Student: How does a nanobody grip a patch that mixes greasy side chains, acidic groups and the edge of a sheet? The target is TusB, a sulfurtransferase complex subunit from Pseudomonadota.

Target sequence: MTLHILNTSPSDRTTFLSCRQALSDEDTLLLIEDGTYWALPLHRRELSHLSARVVVLAPDCQARGIGTDSLNEVDDAGFVALTVQHTRIVSWF

Starting nanobody: QVQLQESGGGLVQAGGSLRLSCAASGNTFSRMVMGWYRQAPGKEREFVAAISRTDSTGYADSVKGRFTISRDNAKNTVYLQMNSLKPEDTAVYYCASINYGYWGQGTQVTVSS

Predicted structure:
Amino acid sequence: MTLHILNTSPSDRTTFLSCRQALSDEDTLLLIEDGTYWALPLHRRELSHLSARVVVLAPDCQARGIGTDSLNEVDDAGFVALTVQHTRIVSWF
Amino acid sequence: QVQLQESGGGLVQAGGSLRLSCAASGNTFSRMVMGWYRQAPGKEREFVAAISRTDSTGYADSVKGRFTISRDNAKNTVYLQMNSLKPEDTAVYYCASINYGYWGQGTQVTVSS
């Protein structure tokens, strides 16, 4: 089980595509910082095609005015819990 | 670019203690989720501990109750206090900025029986 952390916006499609290629069914994708812009409705279709569970970092969404109604969210303590729960971490930036 | 530098490793007898430090360059430390990982010869790198931007902490089961992660944002430094050390804690310990993907060069910890 790998935790994938994406912190770049949809304007960097190359990083997203590399991340997507590396995802497996057991993995979690955590969107942080500018990566939370992937949670905007116009990008939802791309997220729905991912095999991994998608999670957003709530403080980063709040700072950017991004609604999270349709996505799983975690706070800073939840971020740490994810790192404990996954045997591997990969950061995409 | 952020550079991470670990220090404080060494040789210690079982039951002993060590404190690792990791200093970060630059001005983004307070936004980092910091972690410690370790790798023993012939094994995959494994999670040890993490601390969030707001000081929430988490630990691997194998170190819970013995190790304590902490941070000092004024010094751009994260620490790992390691108590009740066992020979199976022998590894290279790496400091990481988990959310930004930066890694230190590692510091050796050797626990003799």

Tutor: It has to cover the nonpolar surface without stranding polar groups away from water. Every structure and binding outcome here is a computed prediction, not a measurement. Numbering is sequential along each chain, with no antibody scheme.

The target offers F79, V80, T83 and V84 on a helix, acids at E33, D60 and D76, and a strand carrying I89 to S91. The binder's CDR2 faces D76, its V33 and framework F47 meet the helix, and its CDR3 reaches the strand, with Y100 hydrogen-bonded to target E33.

Student: What does V33E/G58A do to the binder?

Tutor: It is predicted to weaken binding greatly. In CDR1, valine rests on target F79; glutamate keeps that contact, adds V80 and hydrogen-bonds to T83. CDR2 position 58 only grazes V80 and V84 either way. Burying a charge may be costly, but the two replacements cannot be separated. The start remains the working design.

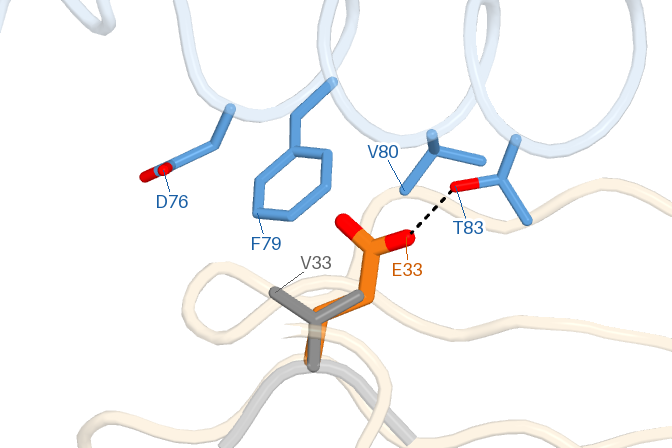
V33E near target D76, F79, V80 and T83, with the old side chain gray, the new one orange and target residues blue. The close-ups each come from a single predicted structure, whose polar contacts are dashed; the description keeps to bonds found in a majority of the models.

Student: What about T54V, in CDR2?

Tutor: Predicted binding is essentially unchanged. Valine sits against target D76, which threonine hardly reaches, but a nonpolar group probably offers an acid little. Threonine stays.

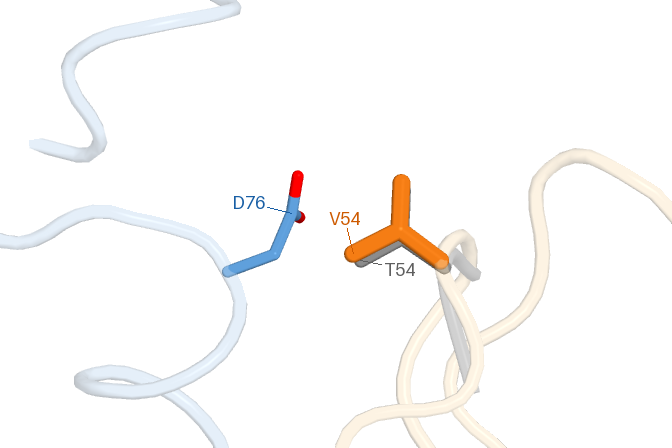
T54V beside target D76.

Student: And R53W, next door?

Tutor: The modelled interface improves, and this becomes the working design. Arginine's salt bridges to target D60 and D76 give way to tryptophan lying against D76. Binder S52 and the T54 backbone gain hydrogen bonds to D76, and framework E44 pairs with target R88, though binder I98 loses a backbone bond to target S91. Perhaps the ring seats the loop better while its neighbours satisfy the acid.

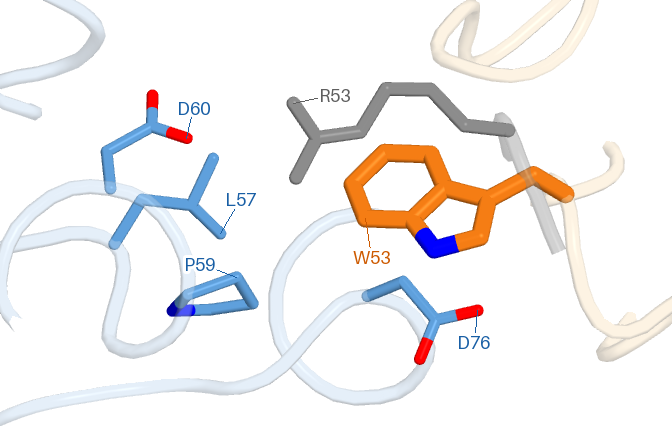
R53W with target L57, P59, D60 and D76.

Student: How does A50F/S52K fare?

Tutor: Predicted binding weakens sharply, and no reliable binding arrangement emerges. In CDR2, A50 lies just off target V80 and T83, and S52 hydrogen-bonds to D76. Two much larger side chains may not fit, though either could be responsible. Neither is kept.

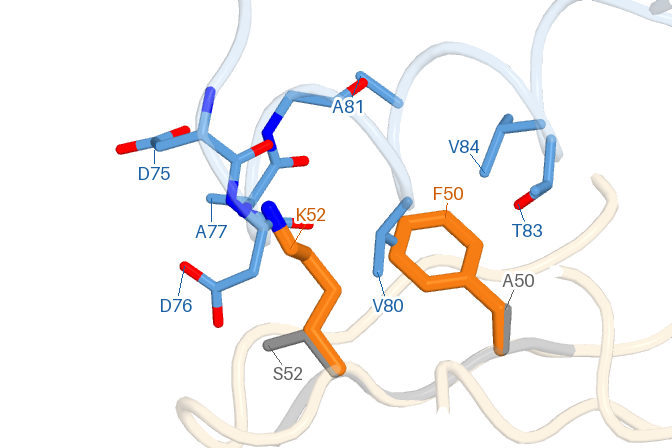
A50F/S52K laid onto the earlier design's pose, near target D76, A77, V80 and T83.

Student: What happens with S56I?

Tutor: The modelled interface holds about steady. Either residue at this CDR2 position touches target A77, so the extra hydrocarbon seems to find nothing more to cover. Serine remains.

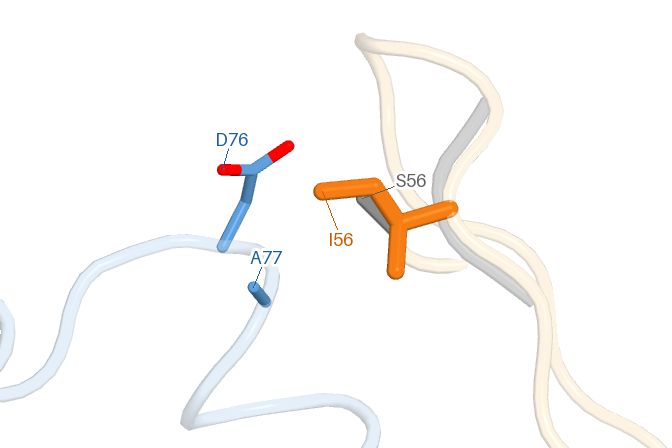
S56I beside target D76 and A77.

Student: And T54R?

Tutor: There is no appreciable change in predicted binding. Arginine forms a salt bridge with target D76 but gives up threonine's side-chain and backbone hydrogen bonds to it. That looks like an even trade, and T54 stays.

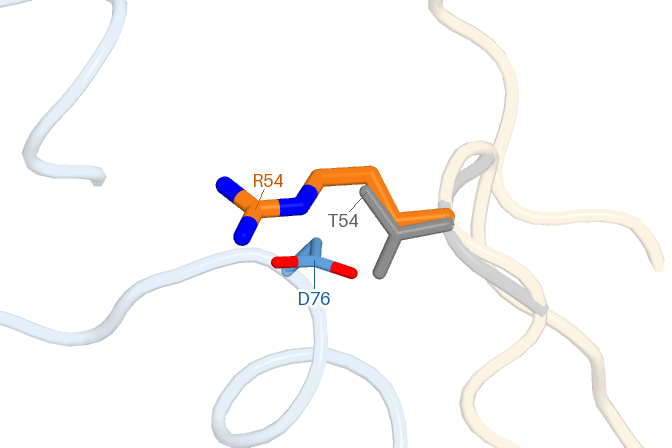
T54R next to target D76.

Student: What does R31K do in CDR1?

Tutor: It leaves predicted binding much as it is, and is not adopted. Arginine pairs with target D60, whereas lysine makes no lasting contact. That salt bridge apparently contributes little, as is common where water competes for both charges.

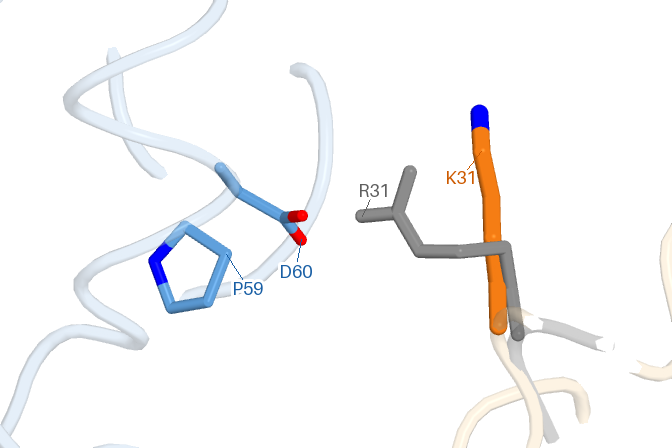
R31K near target P59 and D60.

Student: How about T28S/G101S?

Tutor: This pair is predicted to strengthen binding, and both join the working design. CDR1 position 28 has no stable contact before or after. In CDR3, glycine only skirts target S91 and F93, but serine hydrogen-bonds to S91 through backbone and side chain. Binder N99 also gains a backbone bond to S91, while V33 reaches target V80 and W53 reaches F79. Fastening CDR3 to the strand is a plausible explanation, although neither replacement is tested alone.

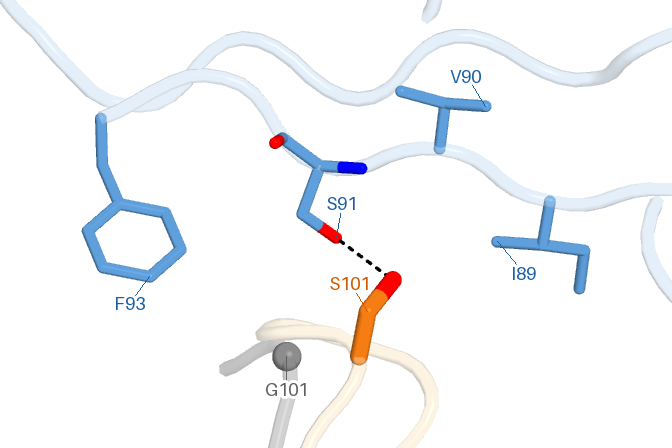
G101S with target I89, V90, S91 and F93.

Student: What comes of G58Y/N99V?

Tutor: The modelled interface deteriorates severely, with no dependable placement of the binder. G58 lies close to target V80 and V84, while N99 in CDR3 leans on F79 and bonds to S91. Added bulk or an altered loop shape could upset this fit, and the pair does not tell us which. Both are dropped.

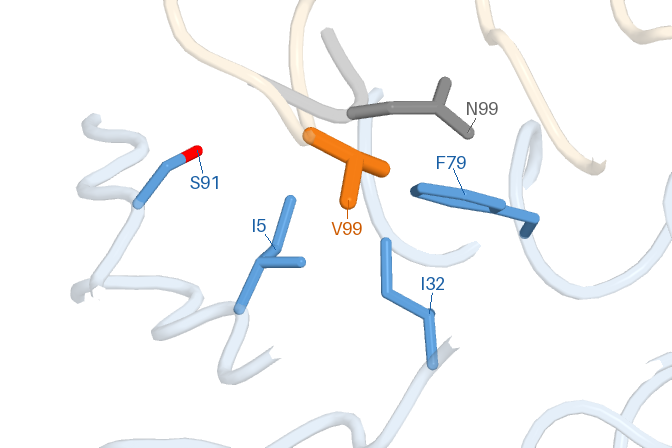
N99V laid onto the earlier design's pose, among target I5, I32, F79 and S91.

Student: And V33L/I98W?

Tutor: Binding is predicted to become much weaker. Leucine keeps valine's contacts with target F79 and V80. In CDR3, tryptophan retains T83 and I89 and makes a backbone bond to S91, but loses F79. Binder N99 also leaves F79, and both N99 and S101 lose backbone bonds to S91, touching N7 and F93 respectively instead. Added bulk seems to displace CDR3, though the blame cannot be divided. The working design stands.

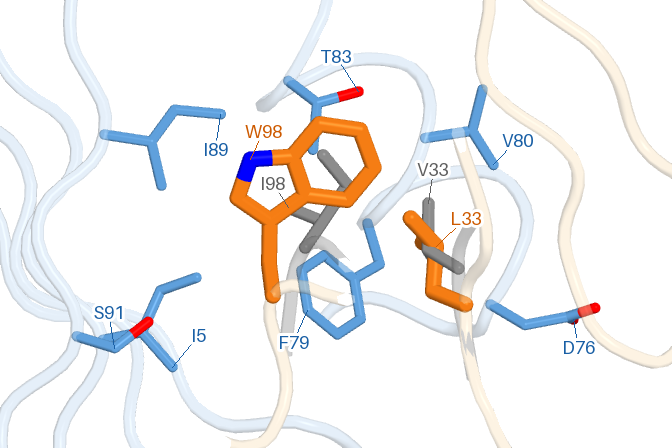
V33L/I98W with target F79, V80, T83, I89 and S91.

Student: What about Y102S, in CDR3?

Tutor: The modelled interface improves, so the working design takes it on. Tyrosine merely brushes target F93 and serine has no regular partner, but binder framework W103 now settles against target I89. Removing the ring may give its neighbour room, although the contacts do not establish that.

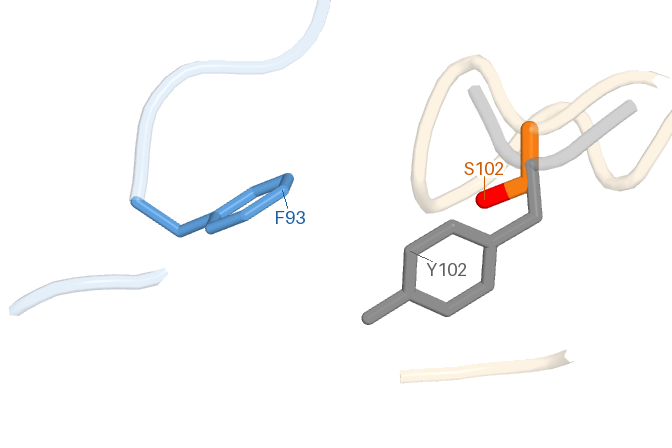
Y102S near target F93.

Student: What does N99G do?

Tutor: It is predicted to weaken binding markedly, so asparagine stays. Glycine loses the packing on target F79 and the backbone bond to S91. Binder S101 also loses bonds to S91, and F47 comes off target T83. The asparagine side chain probably both fills space and steadies the loop, which flexible glycine cannot do.

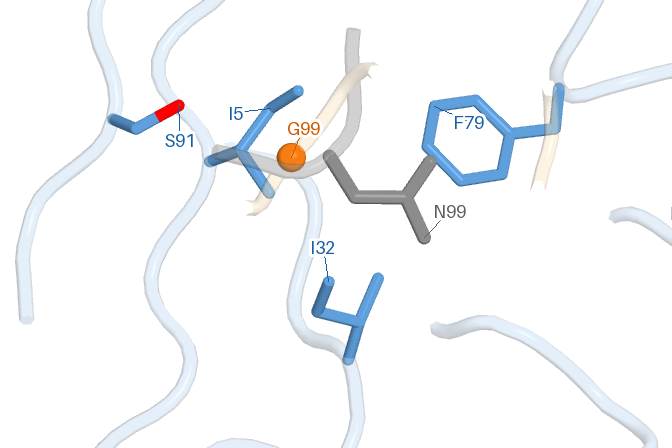
N99G among target I5, I32, F79 and S91.

Student: And G58Y by itself?

Tutor: The modelled interface deteriorates greatly, and glycine is retained. Tyrosine makes new contacts with target V80, A81 and V84, yet binder F47 loses T83, I98 loses F79 and W103 loses I89. The ring seems to wedge the surfaces apart. It could account for the G58Y/N99V result, leaving valine's own effect unknown.

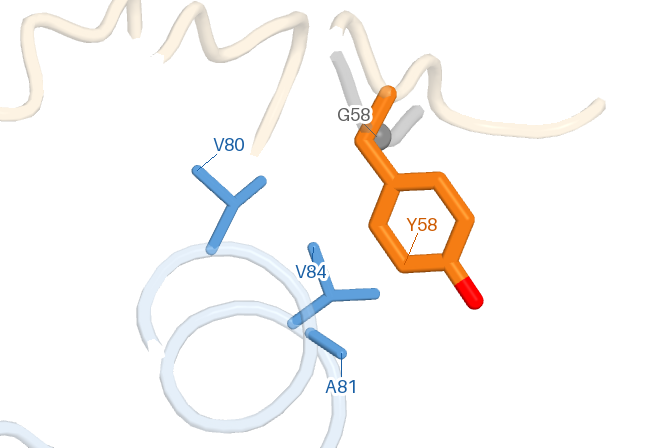
G58Y against target V80, A81 and V84.

Student: How does R31Q compare?

Tutor: Predicted binding stays about level, and arginine is kept. Neutral glutamine gives up the salt bridge to target D60 with nothing in its place. As with lysine, that pairing appears dispensable.

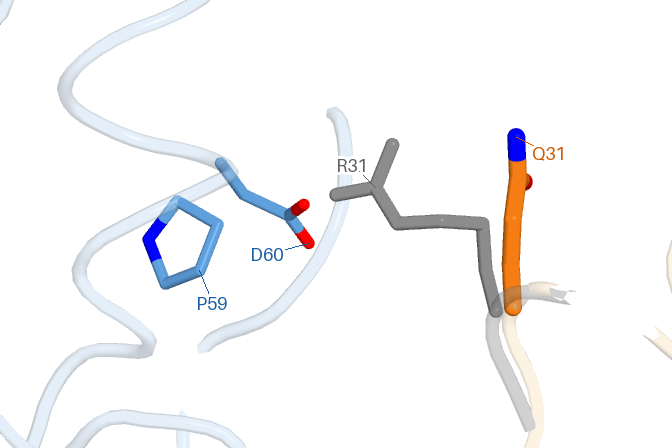
R31Q near target P59 and D60.

Student: What about V33I?

Tutor: It is predicted to weaken binding, so valine stays. Isoleucine keeps target F79 and V80 and adds D76, while binder A50 and S101 pick up V80 and F93. However, binder W53 loses target L57 and F79, and R31 loses D60. One extra carbon may be enough to nudge the tryptophan out of place.

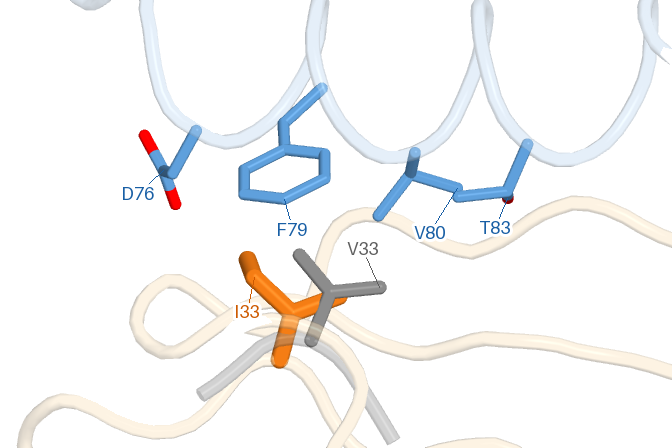
V33I with target D76, F79, V80 and T83.

Student: And I98F/N99H?

Tutor: A large deterioration appears in the modelled interface, and neither is carried forward. Phenylalanine preserves isoleucine's contacts. Histidine keeps target F79 and adds I32 and E33, but its backbone bonds to N7 instead of S91. Binder W53 loses F79 and W103 loses I89. The rings may shift the loop, though their separate effects are unknown.

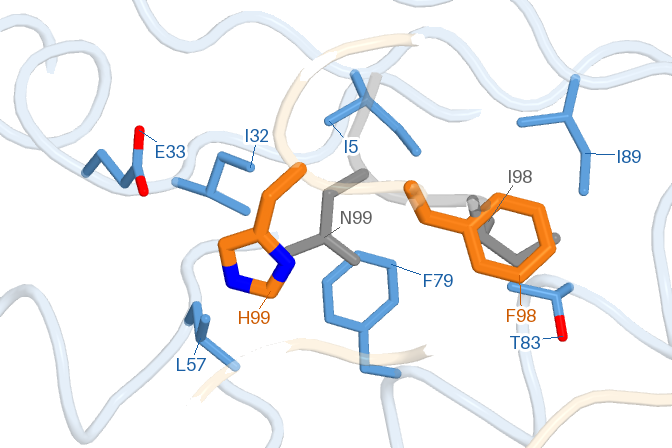
I98F/N99H with target I32, E33, F79, T83 and I89.

Student: What does V33I/A50L give?

Tutor: Predicted binding falls steeply, and no trustworthy complex forms. Binder V33 and A50 both face the helix around target V80, so enlarging them probably crowds it. The loss exceeds that of V33I alone, suggesting leucine adds to the trouble. Both are discarded.

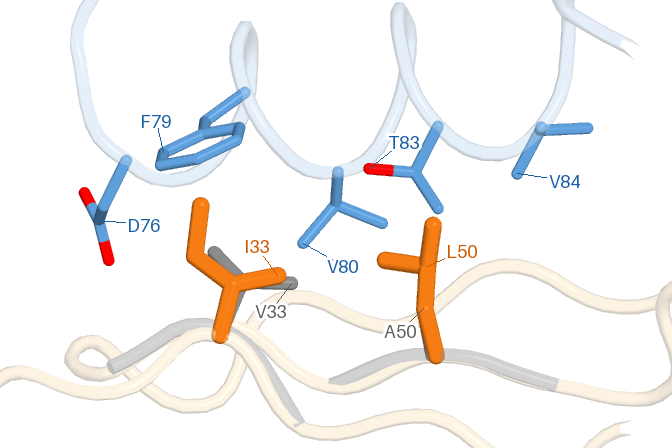
V33I/A50L laid onto the earlier design's pose, near target F79, V80, T83 and V84.

Student: And R31K/I51V?

Tutor: The modelled interface is about as good as before. Lysine again lets go of target D60, and CDR2 position 51 scarcely meets V80 with either side chain. The working design is unchanged.

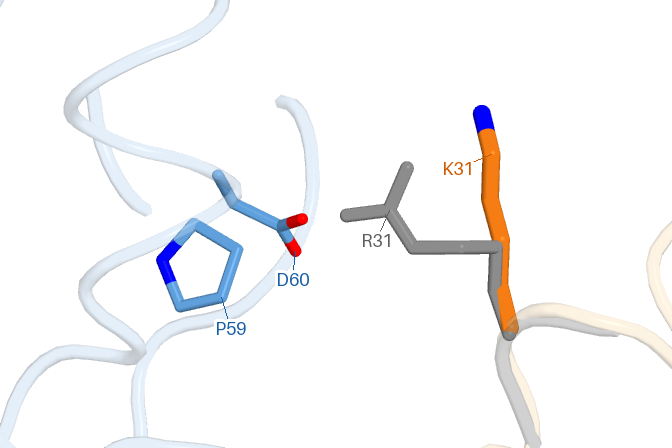
R31K beside target P59 and D60.

Student: Which design comes out best overall?

Tutor: The one carrying T28S/R53W/G101S/Y102S. It is predicted to bind far more strongly than the start, and its interface is modelled with confidence.

Final sequence: QVQLQESGGGLVQAGGSLRLSCAASGNSFSRMVMGWYRQAPGKEREFVAAISWTDSTGYADSVKGRFTISRDNAKNTVYLQMNSLKPEDTAVYYCASINYSSWGQGTQVTVSS

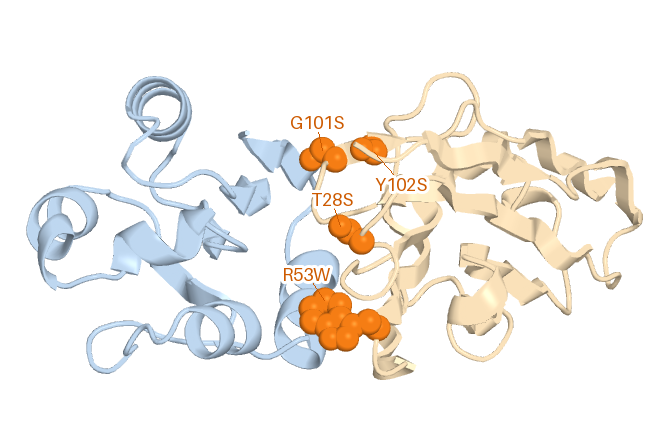
The final complex, with the target pale blue, the binder pale orange and side chains that differ from the start as orange spheres.

Student: So what does this target want from a binder?

Tutor: The predictions favor a close fit over the helix and hydrogen bonds along the strand. On the helix, that means compact V33 against target F79 and V80, F47 on T83 and V84, and aromatic W53 across L57, D76 and F79, with small polar S52 and T54 bonding to D76. At the strand, they favor binder I98, N99 and S101 bonding to target S91, a small residue at 102, and W103 on I89. Binder Y100 supplies a hydrogen bond to target E33.

Binder positions 31, 54 and 56 tolerate the replacements tried, and salt bridges to target D60 or D76 bring no clear predicted advantage. The predictions argue against enlarging binder positions 33 or 58 and against stripping the side chain from 99. Extra bulk at 50, 52 or 98 also looks unfavorable, though that evidence comes only from paired replacements.